# Designing a minibinder against RaiA

The target is the ribosome-associated translation inhibitor RaiA from Anaerolineae.

Target sequence: MDSADFPIEFNNEIDDVKKSENEFYTLAVNRLSKLSEGHNDISGAAVNFKKPAKEHQTSYISEVTIIVYMGSDHIAATEKGEQFQSTLDGALGAVERQVRERRKQQRNY

Starting binder: MRVIVISKDEYRKLVRFVLEAYRSSSDKGRFSVDEREARRFFGDKSRKLRKIAEFLLHRLRERGKPKSEREAKRLVPRILRKRVNFKIQ

Here is the predicted structure of the unmutated complex.
Amino acid sequence: MDSADFPIEFNNEIDDVKKSENEFYTLAVNRLSKLSEGHNDISGAAVNFKKPAKEHQTSYISEVTIIVYMGSDHIAATEKGEQFQSTLDGALGAVERQVRERRKQQRNY
Amino acid sequence: MRVIVISKDEYRKLVRFVLEAYRSSSDKGRFSVDEREARRFFGDKSRKLRKIAEFLLHRLRERGKPKSEREAKRLVPRILRKRVNFKIQ
């Protein structure tokens, strides 16, 4: 099915992201729902847009952290980037890889 | 955006189940909800409500251990207000 069957929390600290919040929420919901298709191992997720550290002159403008809850444990990834959507894509890709790796480890036994 | 929708009846059952699970989980490490227990408690909608319950248990644990059932009951609606893909009708 193509709808999420678990809660996905969204937290955003970045004013410039507000204009695109619906797009980013939709992207994350679609990707995380797809990640869970055919499985029952994801019970929730959180997506966080945080401001970069102020002490550095840096080219990145956001940090995106995604947490995926799997049973009594979780998977997390953080990406930093110059563009909001590509940073979100990176964080989603990272948790997707970790989820697939966790599933593979469980299958090998 | 796709949204999980539950009834007020389902919400009340969910809160009760989470609080019972919280009270009985005095030992560490059990945030997952057994599928058989969920089926017994929620019936036909056990999978959806089980996942929401597990999410709430994770979030309650991350906010610090609630000191009482009253505190846990107060925190659940605050967690659900944080822009989850979730609606009560």
């Amino acid at each position: 099915m193509d709808s999420a069957d678990f809660p996905i929390e969204f937290n955003n600290e970045i004013d410039d992201v507000k204009k695109s919040e619906n797009e980013f929420y939709t992207l994350a919901v679609n990707r995380l729902s797809k990640l869970s298709e055919g499985h029952n191992d994801i019970s929730g997720a959180a997506v966080n847009f945080k401001k970069p550290a102020k002490e550095h002159q840096t080219s990145y403008i956001s940090e995106v952290t995604i947490i995926v809850y799997m049973g009594s444990d979780h998977i997390a990834a953080t990406e930093k980037g110059e563009q909001f959507q590509s940073t979100l894509d990176g964080a989603l890709g990272a948790v997707e890889r970790q989820v697939r790796e966790r599933r593979k480890q469980q299958r090998n036994y | 955006m796709r949204v999980i929708v539950i009834s007020k009846d389902e919400y009340r059952k969910l809160v009760r189940f989470v609080l019972e699970a919280y009270r009985s989980s005095s030992d560490k490490g059990r945030f997952s909800v057994d599928e058989r227990e969920a089926r017994r408690f929620f019936g036909d909608k056990s999978r959806k409500l089980r996942k929401i319950a597990e999410f709430l248990l994770h979030r309650l644990r991350e906010r610090g251990k609630p000191k009482s059932e009253r505190e846990a009951k107060r925190l659940v609606p605050r967690i659900l207000r944080k822009r989850v893909n979730f609606k009560i009708q």

All structures here are computer models, and every effect on binding is predicted from them rather than measured.

1. What happens if we change the binder's phenylalanine 31 to tryptophan, isoleucine 52 to valine and arginine 59 to lysine? Result: The modelled interaction gets stronger, and this mutant becomes the current lead. On helix 3, Val52 still rests against target Pro7, while Lys59 keeps the salt bridge to target Glu9 and hydrogen bond to Tyr69, losing only the packing on that ring. Loop residue 31 gives up a faint touch on target Ser72. Binder Arg83 gains a hydrogen bond to target Asn22, but no single change can take the credit.

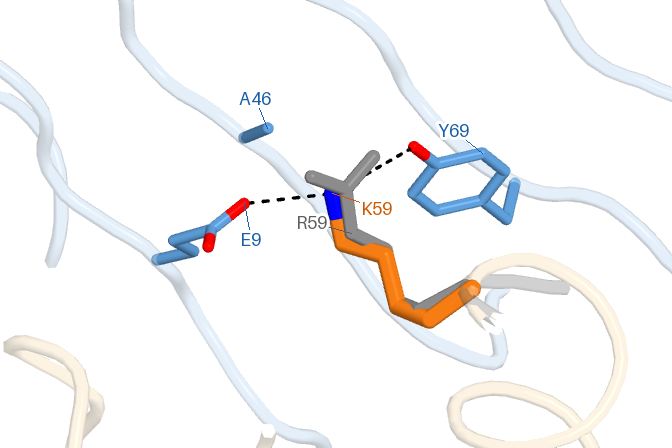
Arginine 59 to lysine beside target Glu9 and Tyr69, with the old side chain gray, the new one orange and the target blue. Throughout, dashed lines are the polar contacts of just the one model drawn; the text follows the consensus of the predictions, so the two can differ.

2. What about arginine 2 to lysine with serine 32 to glutamate, both in loops? Result: The pair is predicted to improve binding, and both changes enter the current lead. Arg2 lay against target Ala4 alone, whereas Lys2 also reaches Asp2, Ser3 and Ser33. Position 32 has no lasting contact either way, so the broader fit of lysine is a plausible, untested explanation.

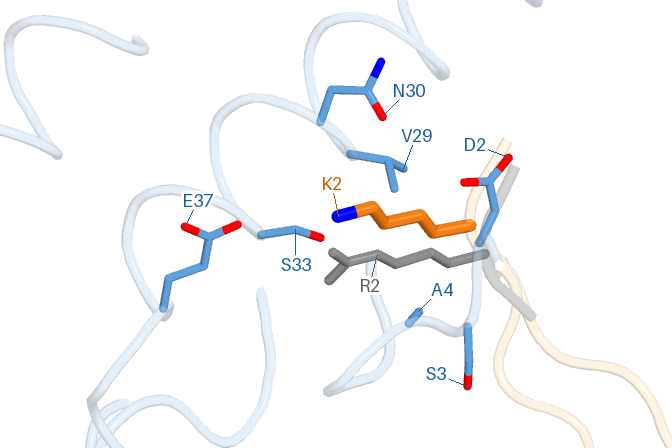
Arginine 2 to lysine near target Asp2, Ser3, Ala4 and Ser33.

3. How does the current lead respond to lysine 67 to arginine and valine 84 to arginine? Result: The modelled interaction gets much weaker, and the binder cannot be placed reliably. Loop residue Lys67 had no regular contact, but Val84, in a loop near the binder's end, sat against target Pro7 and Glu9. A long, charged side chain may fit poorly where compact valine lay.

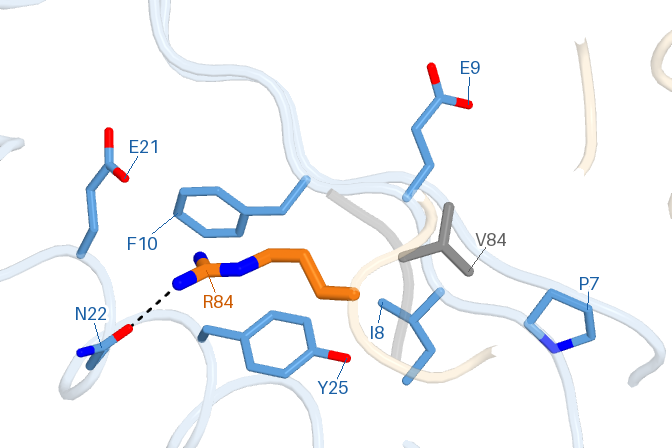
Valine 84 to arginine near target Pro7 and Glu9.

4. Suppose we change phenylalanine 55 to glutamine and glutamate 62 to glutamine, both on helix 3? Result: This is predicted to impair binding severely, leaving the binding position uncertain. Phe55 covered target Pro7, Glu9 and Tyr69, and Glu62 hydrogen-bonded to Tyr69. Glutamine can still form hydrogen bonds but cannot supply a broad nonpolar face, so losing the ring is the likelier cause.

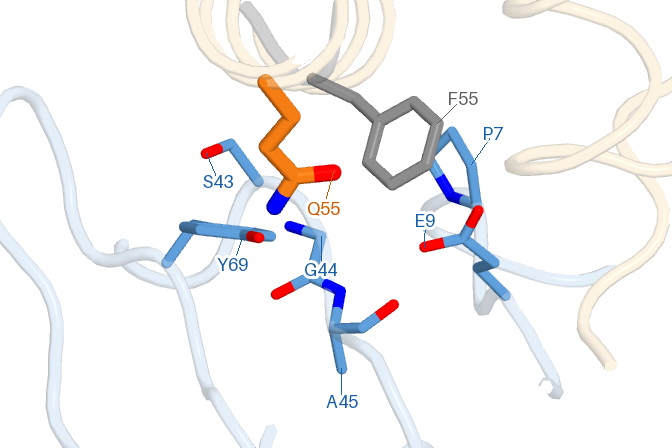
Phenylalanine 55 to glutamine, overlaid on the earlier design's pose, near target Pro7, Glu9 and Tyr69.

5. What follows from glutamate 62 to valine with valine 84 to glutamine? Result: The mutant is predicted to diminish binding sharply, and no dependable arrangement emerges. Valine's side chain cannot make Glu62's hydrogen bond to target Tyr69, and glutamine brings a polar group to Val84's place against target Pro7 and Glu9. Either could be responsible.

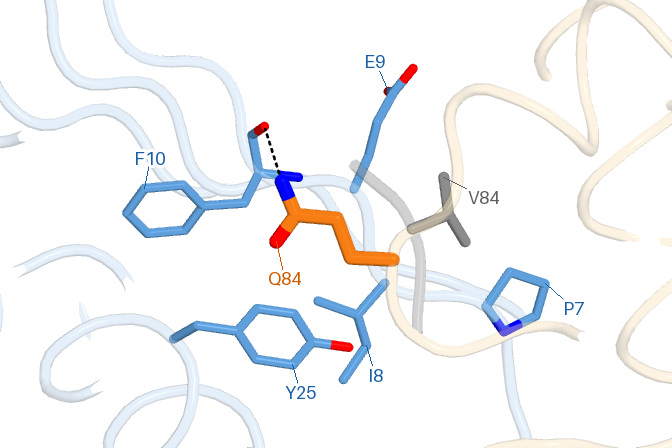
Valine 84 to glutamine near target Pro7 and Glu9.

6. What do arginine 39 to glutamate, arginine 83 to glutamine and valine 84 to arginine do together? Result: The modelled interaction gets weaker. Loop residue Arg83 had paired its backbone with target Phe10, packed against it and formed a salt bridge with Glu21. Now Arg84 takes over the Phe10 packing and the salt bridge, while Gln83 moves to target Pro7 and Glu9. The loop seems to slip by one residue, sacrificing that backbone pairing. Position 39, on helix 2, stays clear of the target.

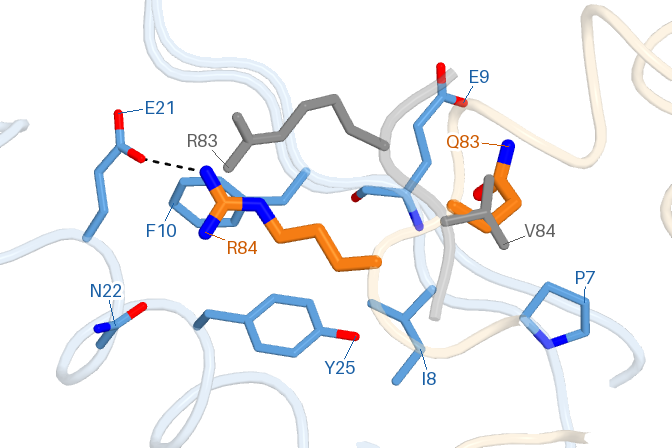
Arginine 83 to glutamine and valine 84 to arginine near target Pro7, Glu9, Phe10 and Glu21, with the old binder overlaid on the new pose.

7. And methionine 1 to leucine with lysine 59 to phenylalanine? Result: The modelled interaction becomes far weaker, with no trustworthy placement. Met1, at the binder's tip, lay on Tyr25, Thr26 and Val29 of a target helix, and leucine at least stays hydrophobic. Phenylalanine, however, can replace neither Lys59's salt bridge to target Glu9 nor its hydrogen bond to Tyr69, which makes it the stronger suspect.

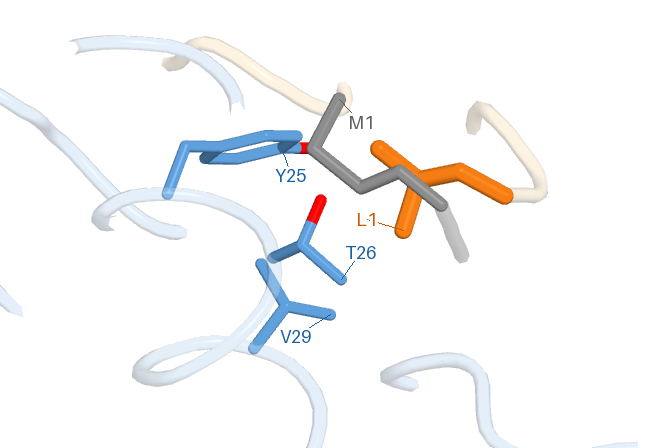
Methionine 1 to leucine near target Tyr25, Thr26 and Val29.

8. Where do methionine 1 to aspartate and arginine 47 to threonine take us? Result: They are predicted to impair binding. Asp1 leaves the target's Tyr25, Thr26 and Val29, probably because a short, charged group suits that largely nonpolar patch poorly. On helix 3, Thr47 only grazes target Asn40, where arginine packed. Binder Lys59 also loses its hydrogen bond to target Tyr69.

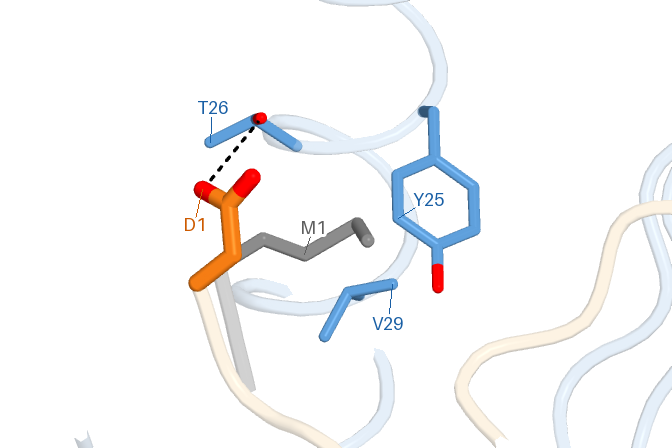
Methionine 1 to aspartate near target Tyr25, Thr26 and Val29.

9. Now take glutamate 54 to valine, glutamate 62 to methionine and arginine 83 to lysine: what do you expect? Result: The combination is predicted to diminish binding. Val54, on helix 3, still meets target Ser43. Met62 packs on target Tyr69, but both Glu62's and Lys59's hydrogen bonds to that tyrosine are gone. Lys83 holds target Phe10 yet misses Glu21, suggesting that positive charge alone cannot replace arginine's reach.

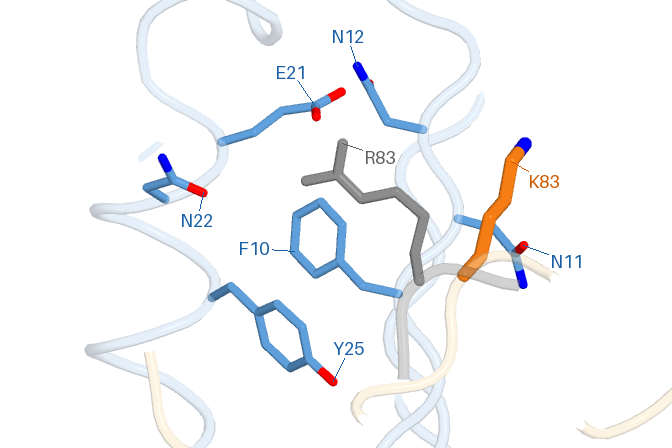
Arginine 83 to lysine near target Phe10 and Glu21.

10. How do methionine 1 to glutamine and arginine 47 to glutamate fare? Result: The modelled interaction weakens. Glu47 exchanges packing on target Asn40 for a hydrogen bond to it. Gln1 abandons the target helix and merely brushes the target's own Met1. Glutamine is about as long as methionine, so its polarity may be the difficulty.

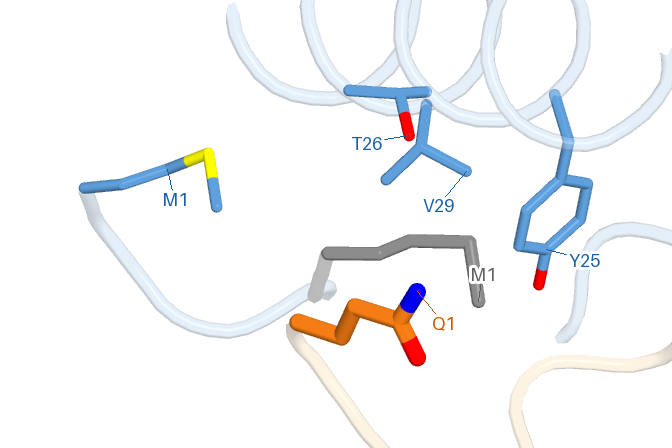
Methionine 1 to glutamine with target Met1, Tyr25, Thr26 and Val29.

11. What if methionine 1 to glutamine comes with glutamate 35 to asparagine and asparagine 85 to leucine? Result: This is predicted to impair binding greatly, and the model cannot settle on a position. Glu35, on helix 2, only skimmed target Gly71 and Ser72. Loop residue Asn85 packed on target Pro7 and Ile8 and hydrogen-bonded to Ile8 and Tyr25. Leucine lacks the side-chain amide that bonded to Ile8's backbone, a loss that may compound the removal of Met1.

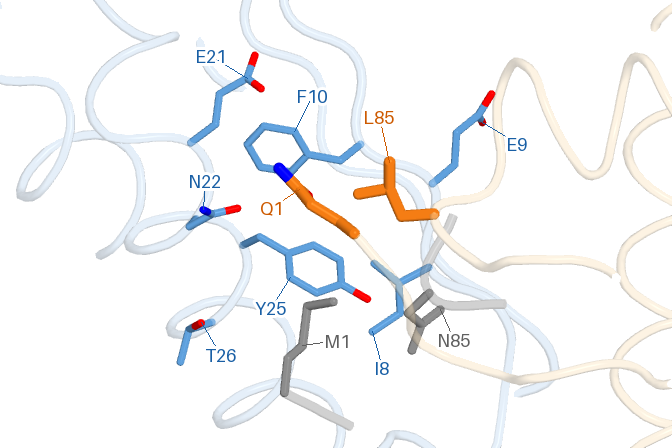
Asparagine 85 to leucine and methionine 1 to glutamine near target Ile8, Tyr25 and Thr26.

12. What is the effect of lysine 2 to histidine plus lysine 51 to arginine? Result: The mutant is predicted to diminish binding. His2 keeps just a trace of contact with target Ala4. On helix 3, Arg51 retains lysine's packing on target Phe6 and Ser43 and its hydrogen bond to Asn40, but trades the backbone of Ile42 for that of Asp5. Its bulkier tip may fit this niche less well, though His2 could equally explain the outcome.

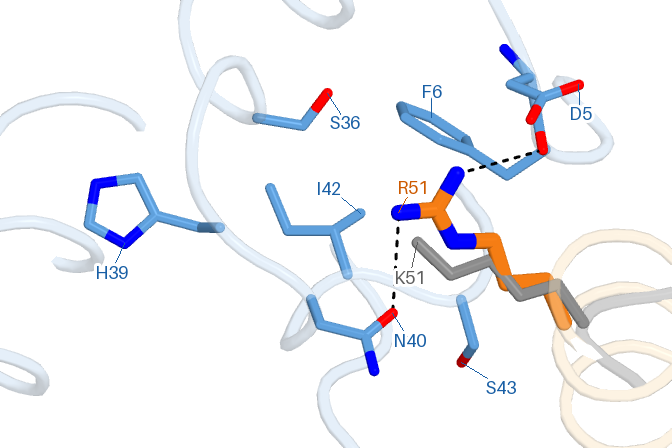
Lysine 51 to arginine near target Asp5, Phe6, Asn40, Ile42 and Ser43.

13. What comes of methionine 1 to arginine, glutamate 62 to glutamine and arginine 83 to lysine? Result: The modelled interaction gets much weaker. Gln62 preserves the hydrogen bond to target Tyr69. Arg1, however, leaves methionine's patch and hardly reaches target Asn22, while Lys83 keeps only its backbone pairing with target Phe10, losing the packing and the Glu21 salt bridge. Loosening two holds on the target helix at once may explain the large drop.

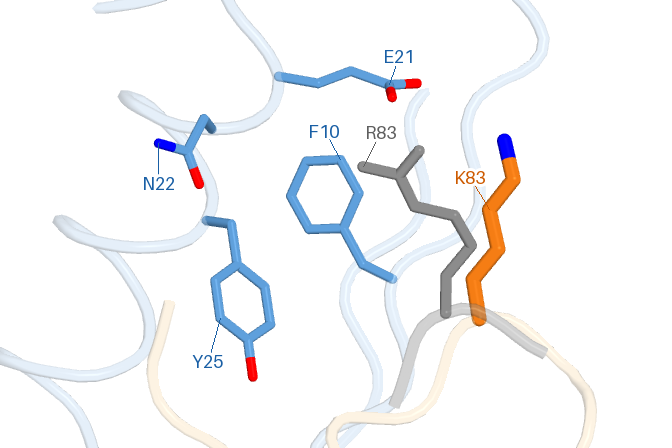
Arginine 83 to lysine with target Phe10, Glu21, Asn22 and Tyr25.

14. What about valine 3 to alanine and valine 15 to isoleucine? Result: These are predicted to impair binding. Val3, in the opening loop, paired its backbone with target Ala4. Ala3 does not, and binder Lys2 and Ile4 lose Ala4 too. Position 15, on helix 1, has no lasting contact in either form. Branched valine favors an extended backbone, so it may have kept this segment aligned.

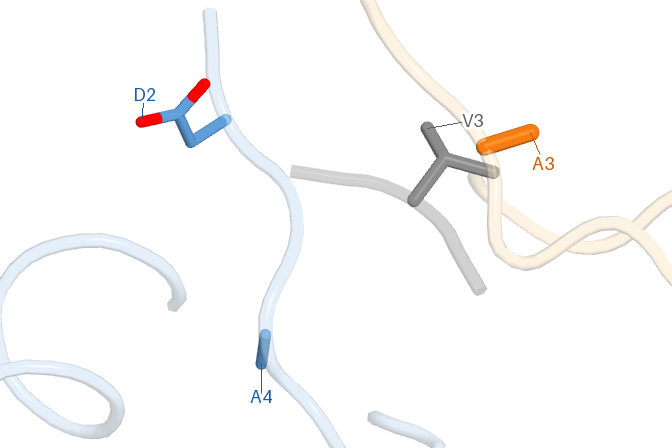
Valine 3 to alanine near target Asp2 and Ala4.

15. Suppose we change lysine 2 to tyrosine and arginine 83 to tyrosine? Result: The pair is predicted to diminish binding greatly. The binder shifts, with Tyr2 lying along target Ala4 through Pro7 and Tyr83 packing on and hydrogen-bonding to target Glu9. Position 83 loses target Phe10 and Glu21, and binder Met1 loses target Tyr25. The new contacts apparently cannot make up for those displaced.

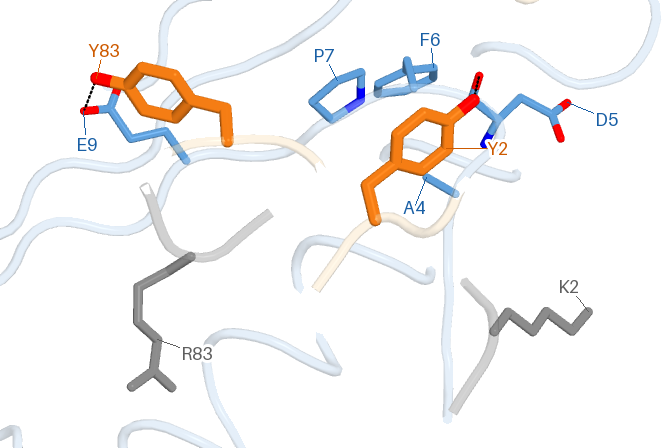
Lysine 2 to tyrosine and arginine 83 to tyrosine near target Ala4, Phe6, Pro7 and Glu9, with the old binder overlaid on the new pose.

16. How do phenylalanine 55 to serine and valine 84 to tryptophan play out? Result: The modelled interaction is far weaker, and the binder's placement is unreliable. Both original residues lay against target Pro7 and Glu9. Serine probably leaves a gap, while tryptophan may crowd valine's space, so being hydrophobic may not be enough at position 84.

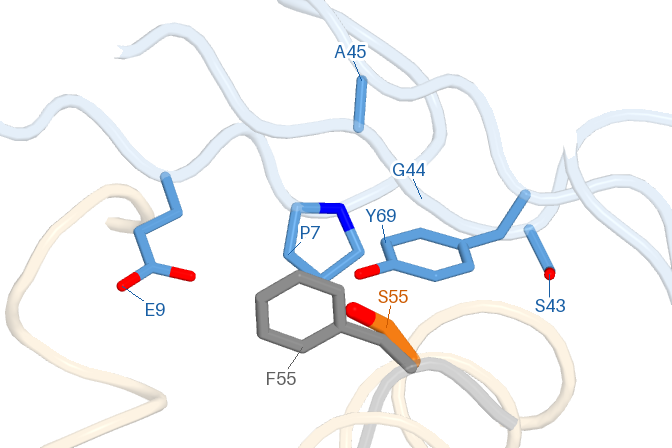
Phenylalanine 55 to serine near target Pro7, Glu9 and Tyr69.

17. What happens with lysine 2 to glycine and glutamate 54 to tyrosine? Result: The mutant is predicted to impair binding heavily. Tyr54 still packs on target Ser43. Gly2 gives up lysine's packing and makes a backbone hydrogen bond to target Tyr25 instead, while binder Asn85 loses its backbone pairing with target Ile8. Glycine's flexibility may unsettle both ends of the binder, which share this part of the target.

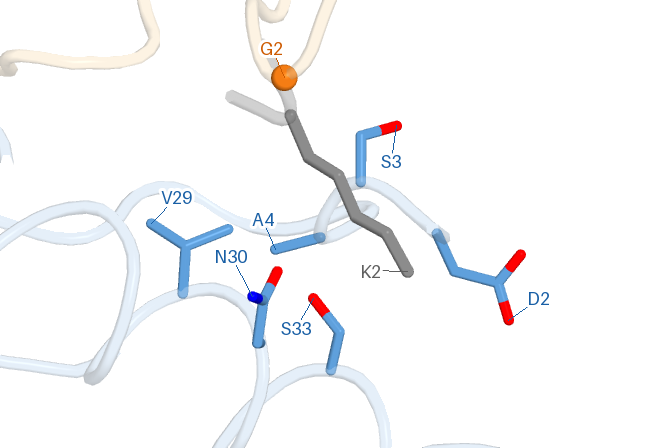
Lysine 2 to glycine near target Asp2, Ser3, Ala4 and Ser33.

18. And arginine 47 to leucine with phenylalanine 55 to valine? Result: The modelled interaction weakens sharply. Leu47 scarcely meets target Asn40. Val55 keeps target Pro7 but no longer reaches Glu9 or Tyr69, and binder Lys59 stops packing on Tyr69. Together with the glutamine and serine mutants, this suggests that position 55 needs a large ring, although it never changes alone.

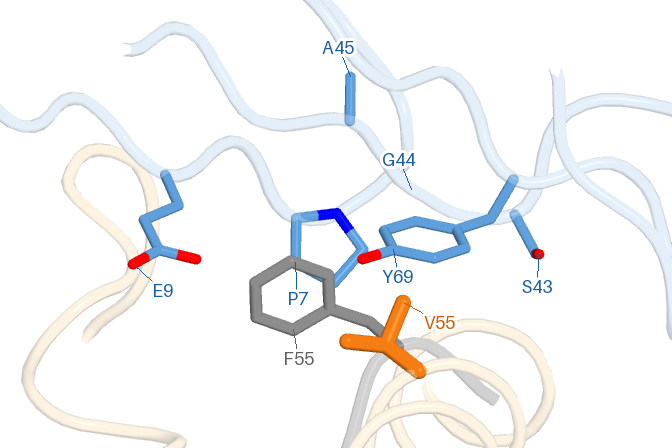
Phenylalanine 55 to valine near target Pro7, Glu9 and Tyr69.

19. What do lysine 45 to arginine and valine 76 to isoleucine bring? Result: They are predicted to boost binding, and both join the current lead. Neither position, one in a loop and one on helix 4, touches the target consistently before or after. Elsewhere, binder Lys2 loses target Asp2 and binder Asn85 loses target Pro7. The contacts do not explain the gain.

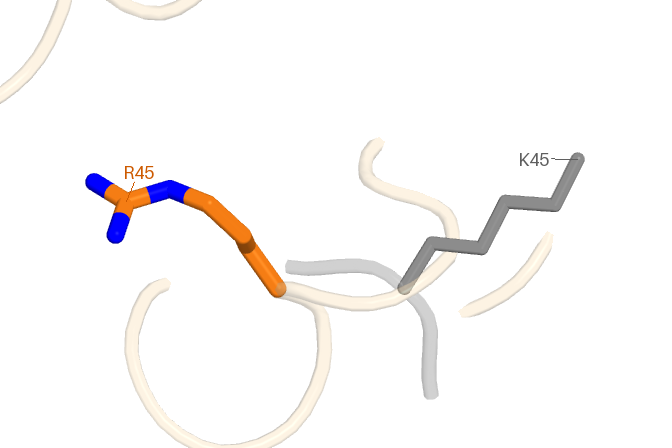
Lysine 45 to arginine, with the old binder overlaid on the new pose and no target residue close enough to draw.

The best design overall is mutant 19, which also carries the changes of mutants 1 and 2. Its modelled interaction is much stronger than the starting binder's, and its interface is predicted with confidence.

Final binder: MKVIVISKDEYRKLVRFVLEAYRSSSDKGRWEVDEREARRFFGDRSRKLRKVAEFLLHKLRERGKPKSEREAKRLIPRILRKRVNFKIQ

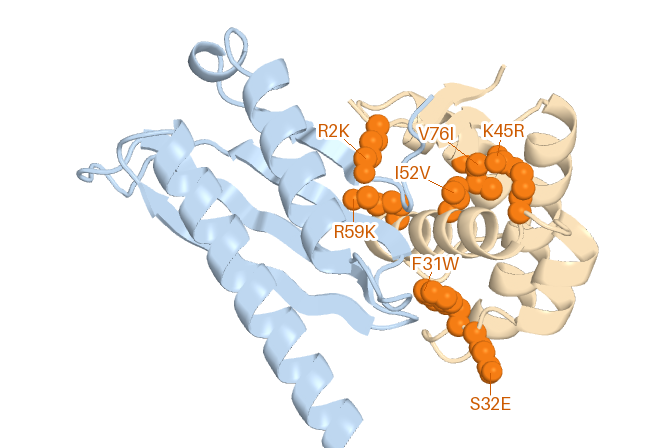
The whole final complex, with the target pale blue, the binder pale orange and side chains that differ from the start as orange spheres.

So what does this target want? Because changes always come in groups, each preference is an inference. On the binder's helix 3, the predictions favor an aromatic ring at 55 spanning target Pro7, Glu9 and Tyr69, a positive residue at 59 for Glu9, and a hydrogen-bonding partner at 62 for Tyr69. They also favor keeping Arg47 and Lys51 beside target Asn40.

In the binder's closing loop, they favor Arg83 for target Phe10 and Glu21, compact Val84 against Pro7, and Asn85 bonded to the backbone of Ile8. At the other end, they favor hydrophobic Met1 on the target helix around Tyr25, followed by Lys2 and Val3 near target Ala4.

They argue against shrinking position 55, enlarging 84, making position 1 polar or charged, and removing the charge at 59. Every mutant predicted to improve binding keeps the chemical character of the main contact residues.